# Tuning a nanobody against a bacterial KTSC domain-containing protein

This site posed a problem of mixed chemistry: acidic side chains lay among exposed aromatic rings and beside an arginine, so a binder had to accommodate both charges and greasy surface within one patch. The target was a bacterial KTSC domain-containing protein, possibly just one domain of it.

Target sequence: MIVKFKGNSLGYSDLSEDQLYCVIGIEADHFRLLNDSGKPYLYPPEGFDIVDPREPEDWINQFGENGERYSYPGPLNQVGFFEDFFDRKHQQVSMFWRIVNRNLSKAA

Starting nanobody: QVQLQESGGGLVQAGGSLRLSCAASGRTSSLRAMGWFRQAPGKEREFVTAINWSDGSTNYADSVKGRFTISRDNAKNTAYLQMNSLKPEDTAVYYCAGLRNDVPLNYKFFLYWGQGTQVTVSS

Structure prediction before any mutation:
Amino acid sequence: MIVKFKGNSLGYSDLSEDQLYCVIGIEADHFRLLNDSGKPYLYPPEGFDIVDPREPEDWINQFGENGERYSYPGPLNQVGFFEDFFDRKHQQVSMFWRIVNRNLSKAA
Amino acid sequence: QVQLQESGGGLVQAGGSLRLSCAASGRTSSLRAMGWFRQAPGKEREFVTAINWSDGSTNYADSVKGRFTISRDNAKNTAYLQMNSLKPEDTAVYYCAGLRNDVPLNYKFFLYWGQGTQVTVSS
């Protein structure tokens, strides 16, 4: 899934207007993507236009009690994964970049 | 996850003061800011104030500037809201809120919530 950021009137200084971003996953209906600082932050979908709606085949889809969507590759779909990633825990940091590099190699 | 627990609410006369506390527990390393929202009966929840942990900056709603002060005790993982010169219009349930460290800095994206504490200001 590829999205385009609509512009900085939304107050996201870590994104560039009209820049394309690859959606790594979906958490509570929010897009997780690598921002201009290289951090995998969550953003509300209303800030973007969907340029390519095709979803990766390795995403596992789950839904919360209120129907909110969760979609990640299996290794990233563990409770607390991104909390551990932002705490710089080696296992989660290594797994995250392994998945990102695998997806990049498939696109090449 | 993070759990937030408010305390210090109560009944106070107009012109009085209260201090609210919010204790954070659990995975508190996932917080990048803490703040306060309030909700009066029949109204939508509104932003009151927040403190950013990365640079210590604060932000206040115009209706509380000069009267309310937010602070944080890093050792206790606790945020404090000092409310001075209270008015009947300040009557509401006050909710502590936490901003995740994996979202942009914006008060609209507070995702952790306490259960609320009642503040009542009598005229």

Nothing was measured at the bench: both the structures and the outcomes were computed. Numbering runs sequentially along each chain, without an antibody scheme. Each step made one or two replacements in the incumbent, the best nanobody so far.

## Step 1: Ser29 to Tyr

Ser29 in CDR1 hydrogen-bonded to target Asp87. Replacing it with tyrosine was predicted to be deleterious. The ring lay against target Glu83 and Asp87 and bonded to Asp84 instead. Contacts also appeared elsewhere, so the loss had no obvious explanation.

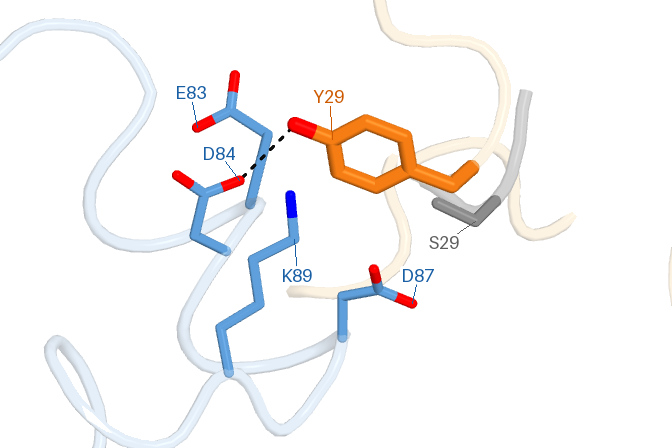
Ser29 to Tyr, with the old side chain gray, the new one orange, and target Glu83, Asp84, Asp87 and Lys89 blue. These views use one predicted model apiece and draw its polar contacts as dashes; the text follows the consensus of the predictions, so the two can differ.

## Step 2: Val103 to Gln

Val103 in CDR3 only grazed target Tyr41 and Leu42. The glutamine variant ranked higher and became the incumbent.

Gln103 made equally little contact, but its neighbors gained. Binder Asp102 now rested on target Leu42, while binder Asn106 bonded to the backbone of target Leu10 and leaned on Tyr12. Binder Ser29 and Arg32 lost their hydrogen bonds to target Asp87 and Tyr41, respectively. The benefit was probably indirect, through a better-seated CDR3.

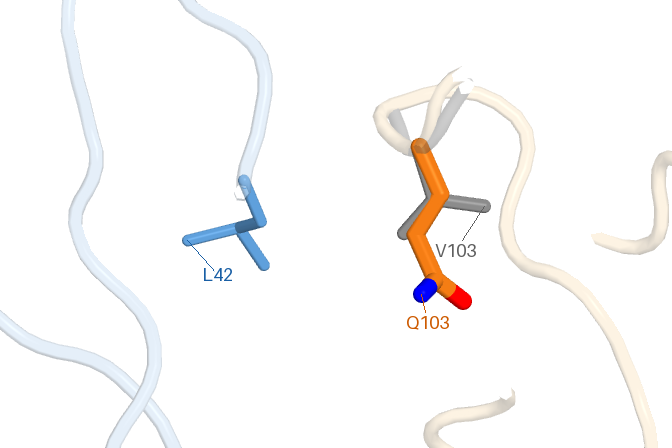
Val103 to Gln beside target Leu42.

## Step 3: Phe109 to Met

In the incumbent, Phe109 of CDR3 sat against target Pro44. Methionine underperformed in silico, although it reached both Pro44 and Tyr12 of the target. Ordering a flexible chain may have cost more than the added contact returned.

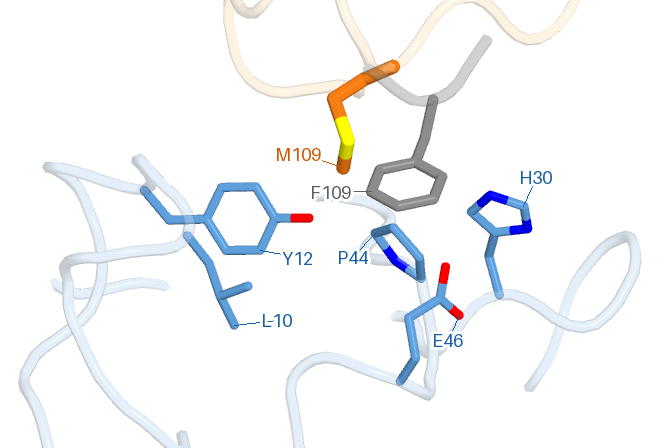
Phe109 to Met near target Tyr12, His30 and Pro44.

## Step 4: Arg32 to Trp

The binder's Arg32, in CDR1, now merely brushed target Tyr41. Tryptophan there was computed to be unfavorable. It touched Tyr41 just as lightly, apparently giving up a charged, well-solvated group without gaining aromatic packing.

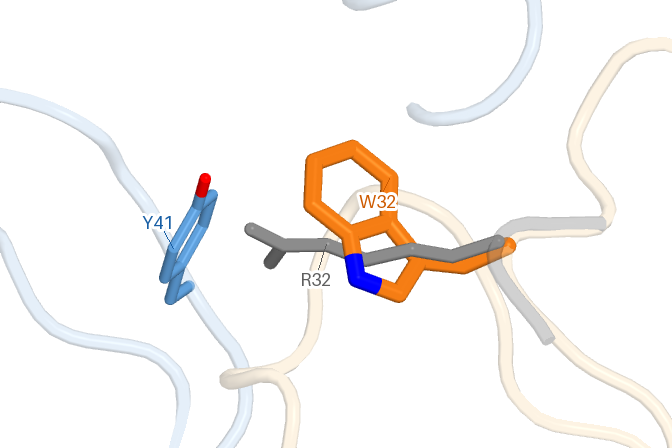
Binder Arg32 to Trp beside target Tyr41.

## Step 5: Pro104 to Arg

Pro104 in CDR3 nestled against target Tyr12 and Tyr43. Arginine was predicted to be severely damaging, and the nanobody could not be placed reliably. Proline restrains a loop and offers a compact ring to aromatic faces, and both properties may have mattered.

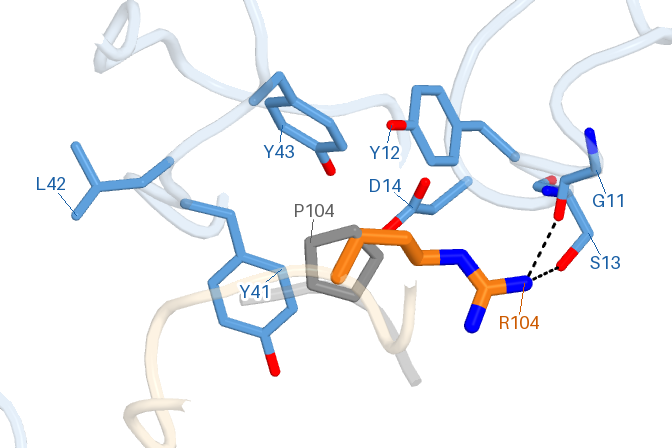
Pro104 to Arg among target Tyr12, Asp14 and Tyr43.

## Step 6: Arg32 to Phe

Phenylalanine next replaced binder Arg32, with its glancing contact to target Tyr41. The variant ranked far lower. Phe32 found no lasting partner, and binder Asp102 stopped packing against target Leu42. So large a drop from so peripheral a position suggested an indirect effect on the loops.

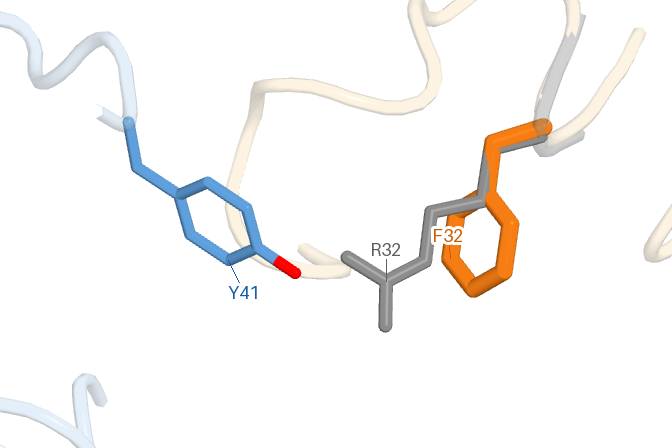
Binder Arg32 to Phe, shown with target Tyr41.

## Step 7: Asn101 to Phe

Asn101 in CDR3 skimmed target Tyr41 and Phe86. Its replacement by phenylalanine was predicted to be deleterious. The ring met target Glu83 and Phe86, binder Leu111 reached target Ala28, and binder Asp102 shifted its packing from target Leu42 to Tyr41. The added bulk may have nudged that neighbor out of place.

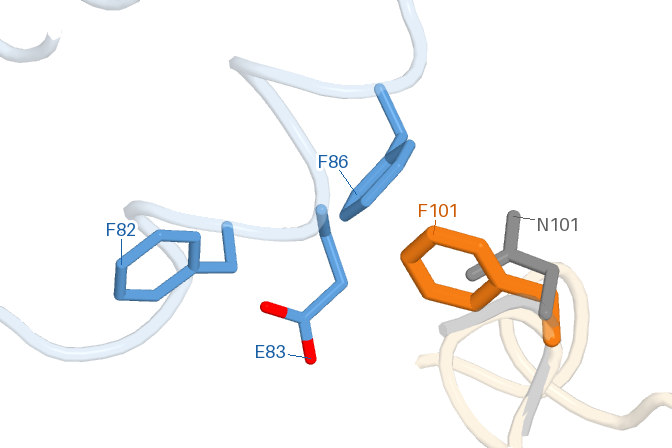
Asn101 to Phe near target Phe82, Glu83 and Phe86.

## Step 8: Leu111 to Val

Leu111 in CDR3 covered target His30 and Leu42. With valine there, the design underperformed in silico. Val111 kept no steady contact, probably for lack of reach. Some starting contacts returned, but binder Asp102 and Asn106 lost packing, and framework Gln1 lost its backbone hydrogen bond to target Glu83.

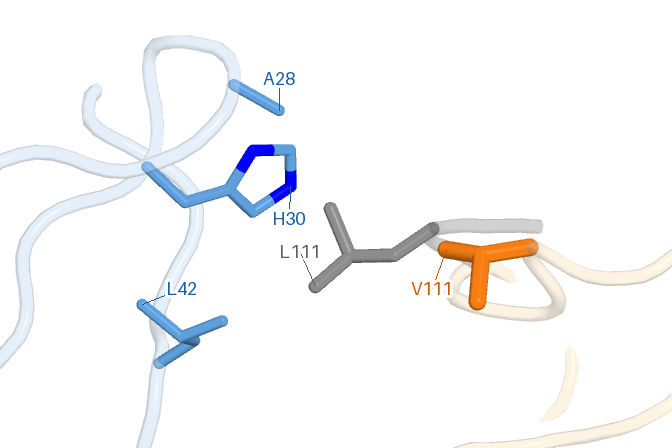
Leu111 to Val with target Ala28, His30 and Leu42.

## Step 9: Asp102 to Glu

Asp102 in CDR3 formed a salt bridge with target Arg32, shared a backbone-to-backbone hydrogen bond with Leu42, and pressed against Leu42 and Phe86. Glutamate was computed to be strongly unfavorable, and no trustworthy binding arrangement emerged. Since the charge was unchanged, the extra methylene probably disturbed a closely constrained geometry.

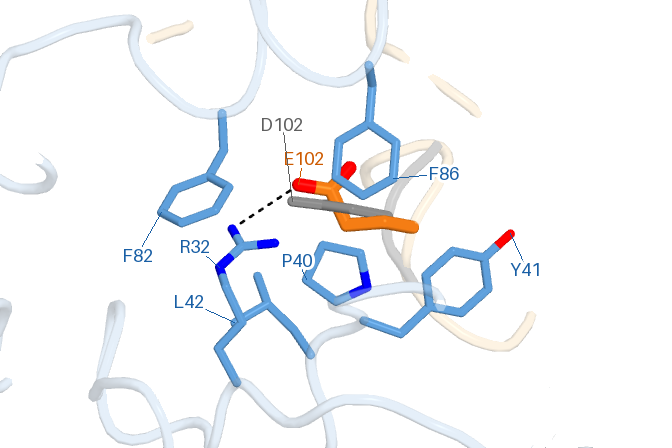
Asp102 to Glu among target Arg32, Leu42 and Phe86.

## Step 10: Asn101 to Leu and Leu111 to Thr

Two CDR3 residues changed together: Asn101, lightly touching target Tyr41 and Phe86, and Leu111, lying on His30 and Leu42. The pair ranked far below the incumbent. Leu101 packed against target Phe86, but Thr111 disengaged and binder Gln1 lost its bond to target Glu83. This echoed the earlier shortening at 111, though neither replacement was tested alone.

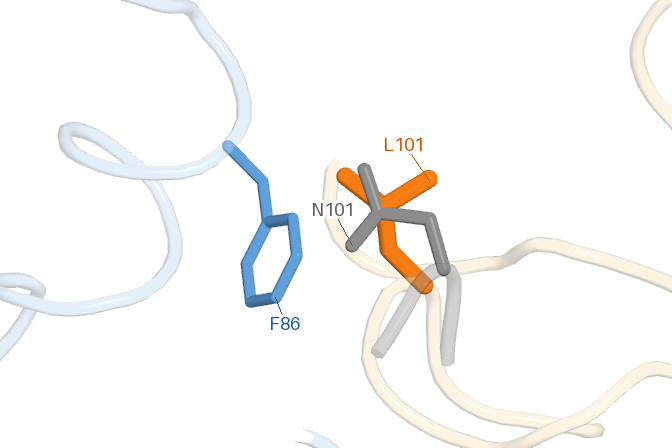
Asn101 to Leu beside target Phe86.

## Step 11: Arg27 to Tyr and Phe109 to Thr

Arg27 in CDR1 lay along target Glu83 and formed a salt bridge with Asp84, while Phe109 contacted target Pro44. The double replacement was predicted to be damaging. Tyr27 rested on target Gly80 and Glu83, and Thr109 on Tyr12 and Pro44. Losing the salt bridge without gaining a polar contact may have contributed, but the two effects could not be separated.

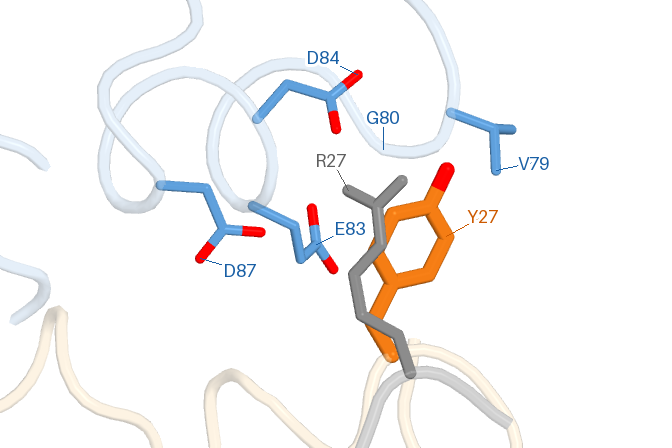
Arg27 to Tyr near target Gly80, Glu83 and Asp84.

## Step 12: Arg100 to Ser and Gln103 to Val

Arg100 in CDR3 paired with target Glu27, despite the like charge of target Arg32 nearby, and Gln103 grazed target Tyr41 and Leu42. Replacing both was computed to be highly unfavorable and left the binding mode uncertain. Val103 had given a defined complex in the starting design, so losing the Arg100 salt bridge likely added to the cost of undoing step 2.

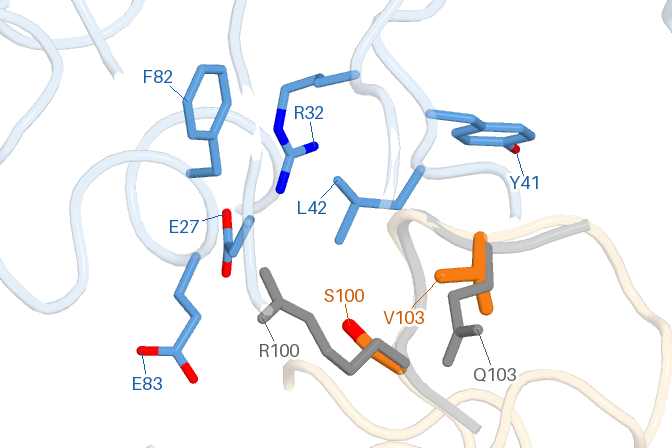
Arg100 to Ser and Gln103 to Val with target Glu27, Arg32, Tyr41 and Leu42.

## Step 13: Asn106 to His and Leu111 to Val

Asn106 in CDR3 bonded to the target's Leu10 backbone and touched Tyr12, while Leu111 lay on target His30 and Leu42. This variant underperformed badly in silico, with no dependable placement. Val111 alone had done less harm, suggesting that histidine could not stand in for the small amide, at least in this combination.

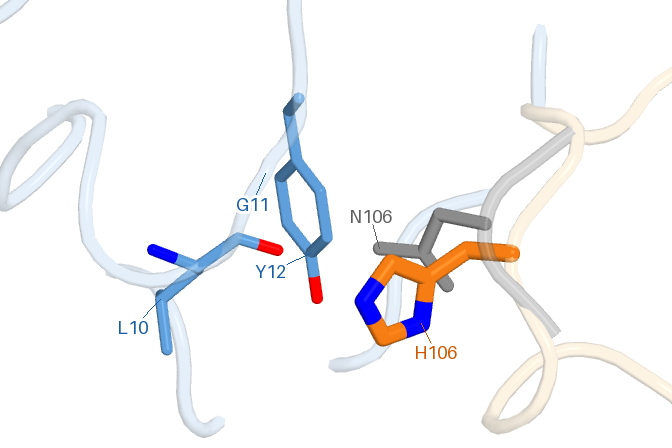
Asn106 to His beside target Leu10, Gly11 and Tyr12.

## Step 14: Arg32 to Ile and Asp102 to Glu

Binder Arg32 brushed target Tyr41, and binder Asp102 engaged target Arg32, Leu42 and Phe86. Together, the replacements were predicted to be strongly deleterious.

Ile32 held no stable contact. Glu102 kept the salt bridge and the Leu42 backbone bond, packed against target Phe82 and Phe86, and bonded to the Glu83 backbone. However, it also approached the negative charges of target Glu27 and Glu83. Repulsion or strain may have outweighed those contacts, consistent with glutamate's poor showing alone.

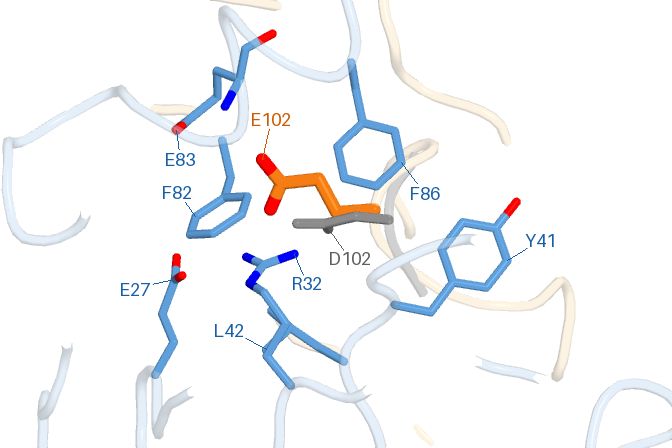
Asp102 to Glu among target Glu27, Arg32, Leu42 and Glu83.

## Step 15: Phe109 to Trp

Phe109, resting on target Pro44, was enlarged to tryptophan. The change was predicted to be neutral, and the incumbent stayed. Trp109 retained Pro44 and hydrogen-bonded to target Tyr12. Binder Arg32 regained its bond to target Tyr41, while binder Gln1 lost its bond to target Glu83, so gains and losses may have canceled.

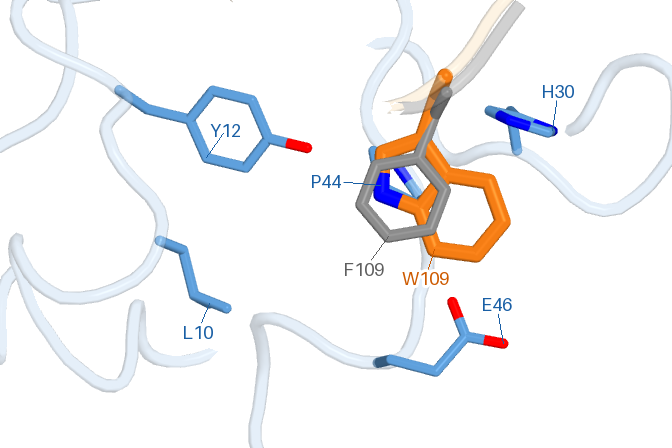
Phe109 to Trp near target Tyr12, His30 and Pro44.

## Step 16: Arg100 to Lys

Lysine replaced Arg100, the salt-bridge partner of target Glu27. The design ranked lower. Lys100 paired with target Glu83 instead, and binder Asp102 lost its packing against target Leu42. Positive charge alone seemed insufficient, perhaps because arginine's longer reach and broad guanidinium suited Glu27.

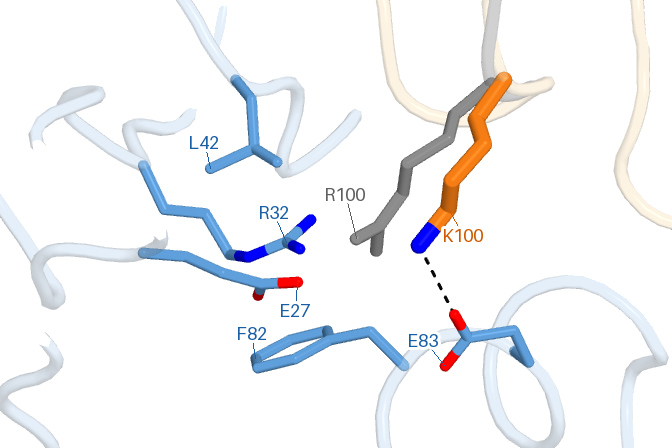
Arg100 to Lys with target Glu27, Arg32 and Glu83.

## Step 17: Arg27 to His and Phe109 to Asp

Binder Arg27 contacted target Glu83 and Asp84, and binder Phe109 contacted target Pro44. This pair of replacements was predicted to be highly advantageous, and the variant became the incumbent.

His27 stayed against target Glu83 and exchanged the Asp84 salt bridge for a hydrogen bond to Asp87. Asp109 kept target Pro44 while packing against His30 and hydrogen-bonding to it. Unlike step 11, both positions gained a directional polar contact, a plausible source of the benefit. Neither replacement was tried alone, so the credit belonged to the pair.

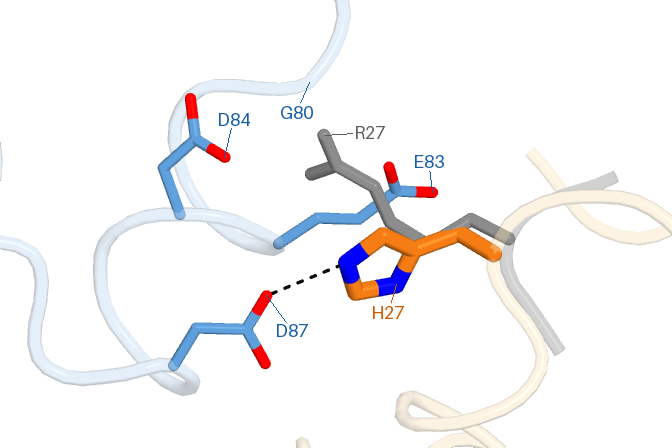
Arg27 to His near target Glu83, Asp84 and Asp87.

## Step 18: Pro104 to Arg

In the new incumbent, Pro104 still lay against target Tyr12 and Tyr43. The arginine variant ranked far lower and again yielded no reliable complex. The gains elsewhere apparently had not made the proline dispensable.

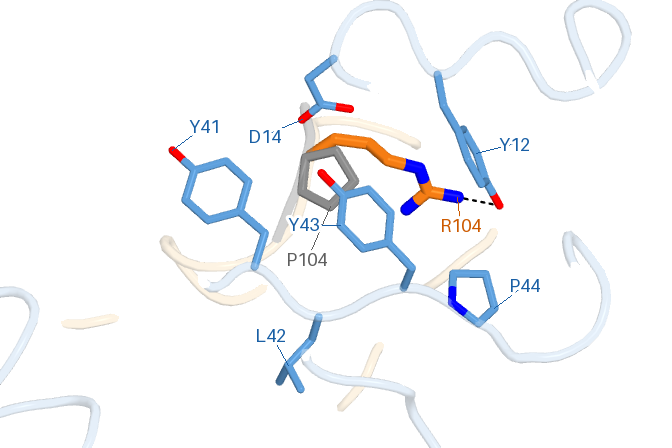
Pro104 to Arg with target Tyr12, Asp14, Tyr43 and Pro44.

## The resulting design

The best design came from step 17 and carried Arg27 to His, Val103 to Gln and Phe109 to Asp. It far outperformed the starting nanobody in silico, and its interface was predicted with confidence.

Final sequence: QVQLQESGGGLVQAGGSLRLSCAASGHTSSLRAMGWFRQAPGKEREFVTAINWSDGSTNYADSVKGRFTISRDNAKNTAYLQMNSLKPEDTAVYYCAGLRNDQPLNYKDFLYWGQGTQVTVSS

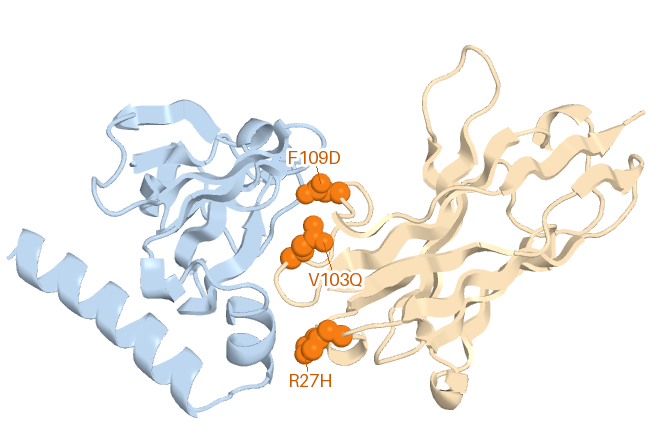
The final complex, with the target pale blue, the binder pale orange, and side chains differing from the start as orange spheres.

## What the predictions favored

CDR3 carried most of the interface. The predictions favored arginine at 100 facing target Glu27, and a short acid at 102 pairing with target Arg32 while its backbone bonded to Leu42. Around these, they favored proline at 104 against target Tyr12 and Tyr43, leucine at 111 reaching target His30 and, less certainly, asparagine at 106 meeting the target's Leu10 backbone. Glutamine at 103 seemed to help indirectly.

His27 and Asp109 were favored together, each combining packing with a hydrogen bond, to target Asp87 and His30 respectively. Elsewhere in CDR1, serine was preferred over tyrosine at 29, where it again bonded to target Asp87 in the final design, and binder Arg32 was preferred over aromatics despite its scant contact.

The predictions argued against putting arginine at 104, shortening 111, or adding a large ring at 29 or 101, even where that created contacts. They also disfavored the seemingly conservative replacements at 100 and 102, where this target appeared to need a particular length and shape as well as charge.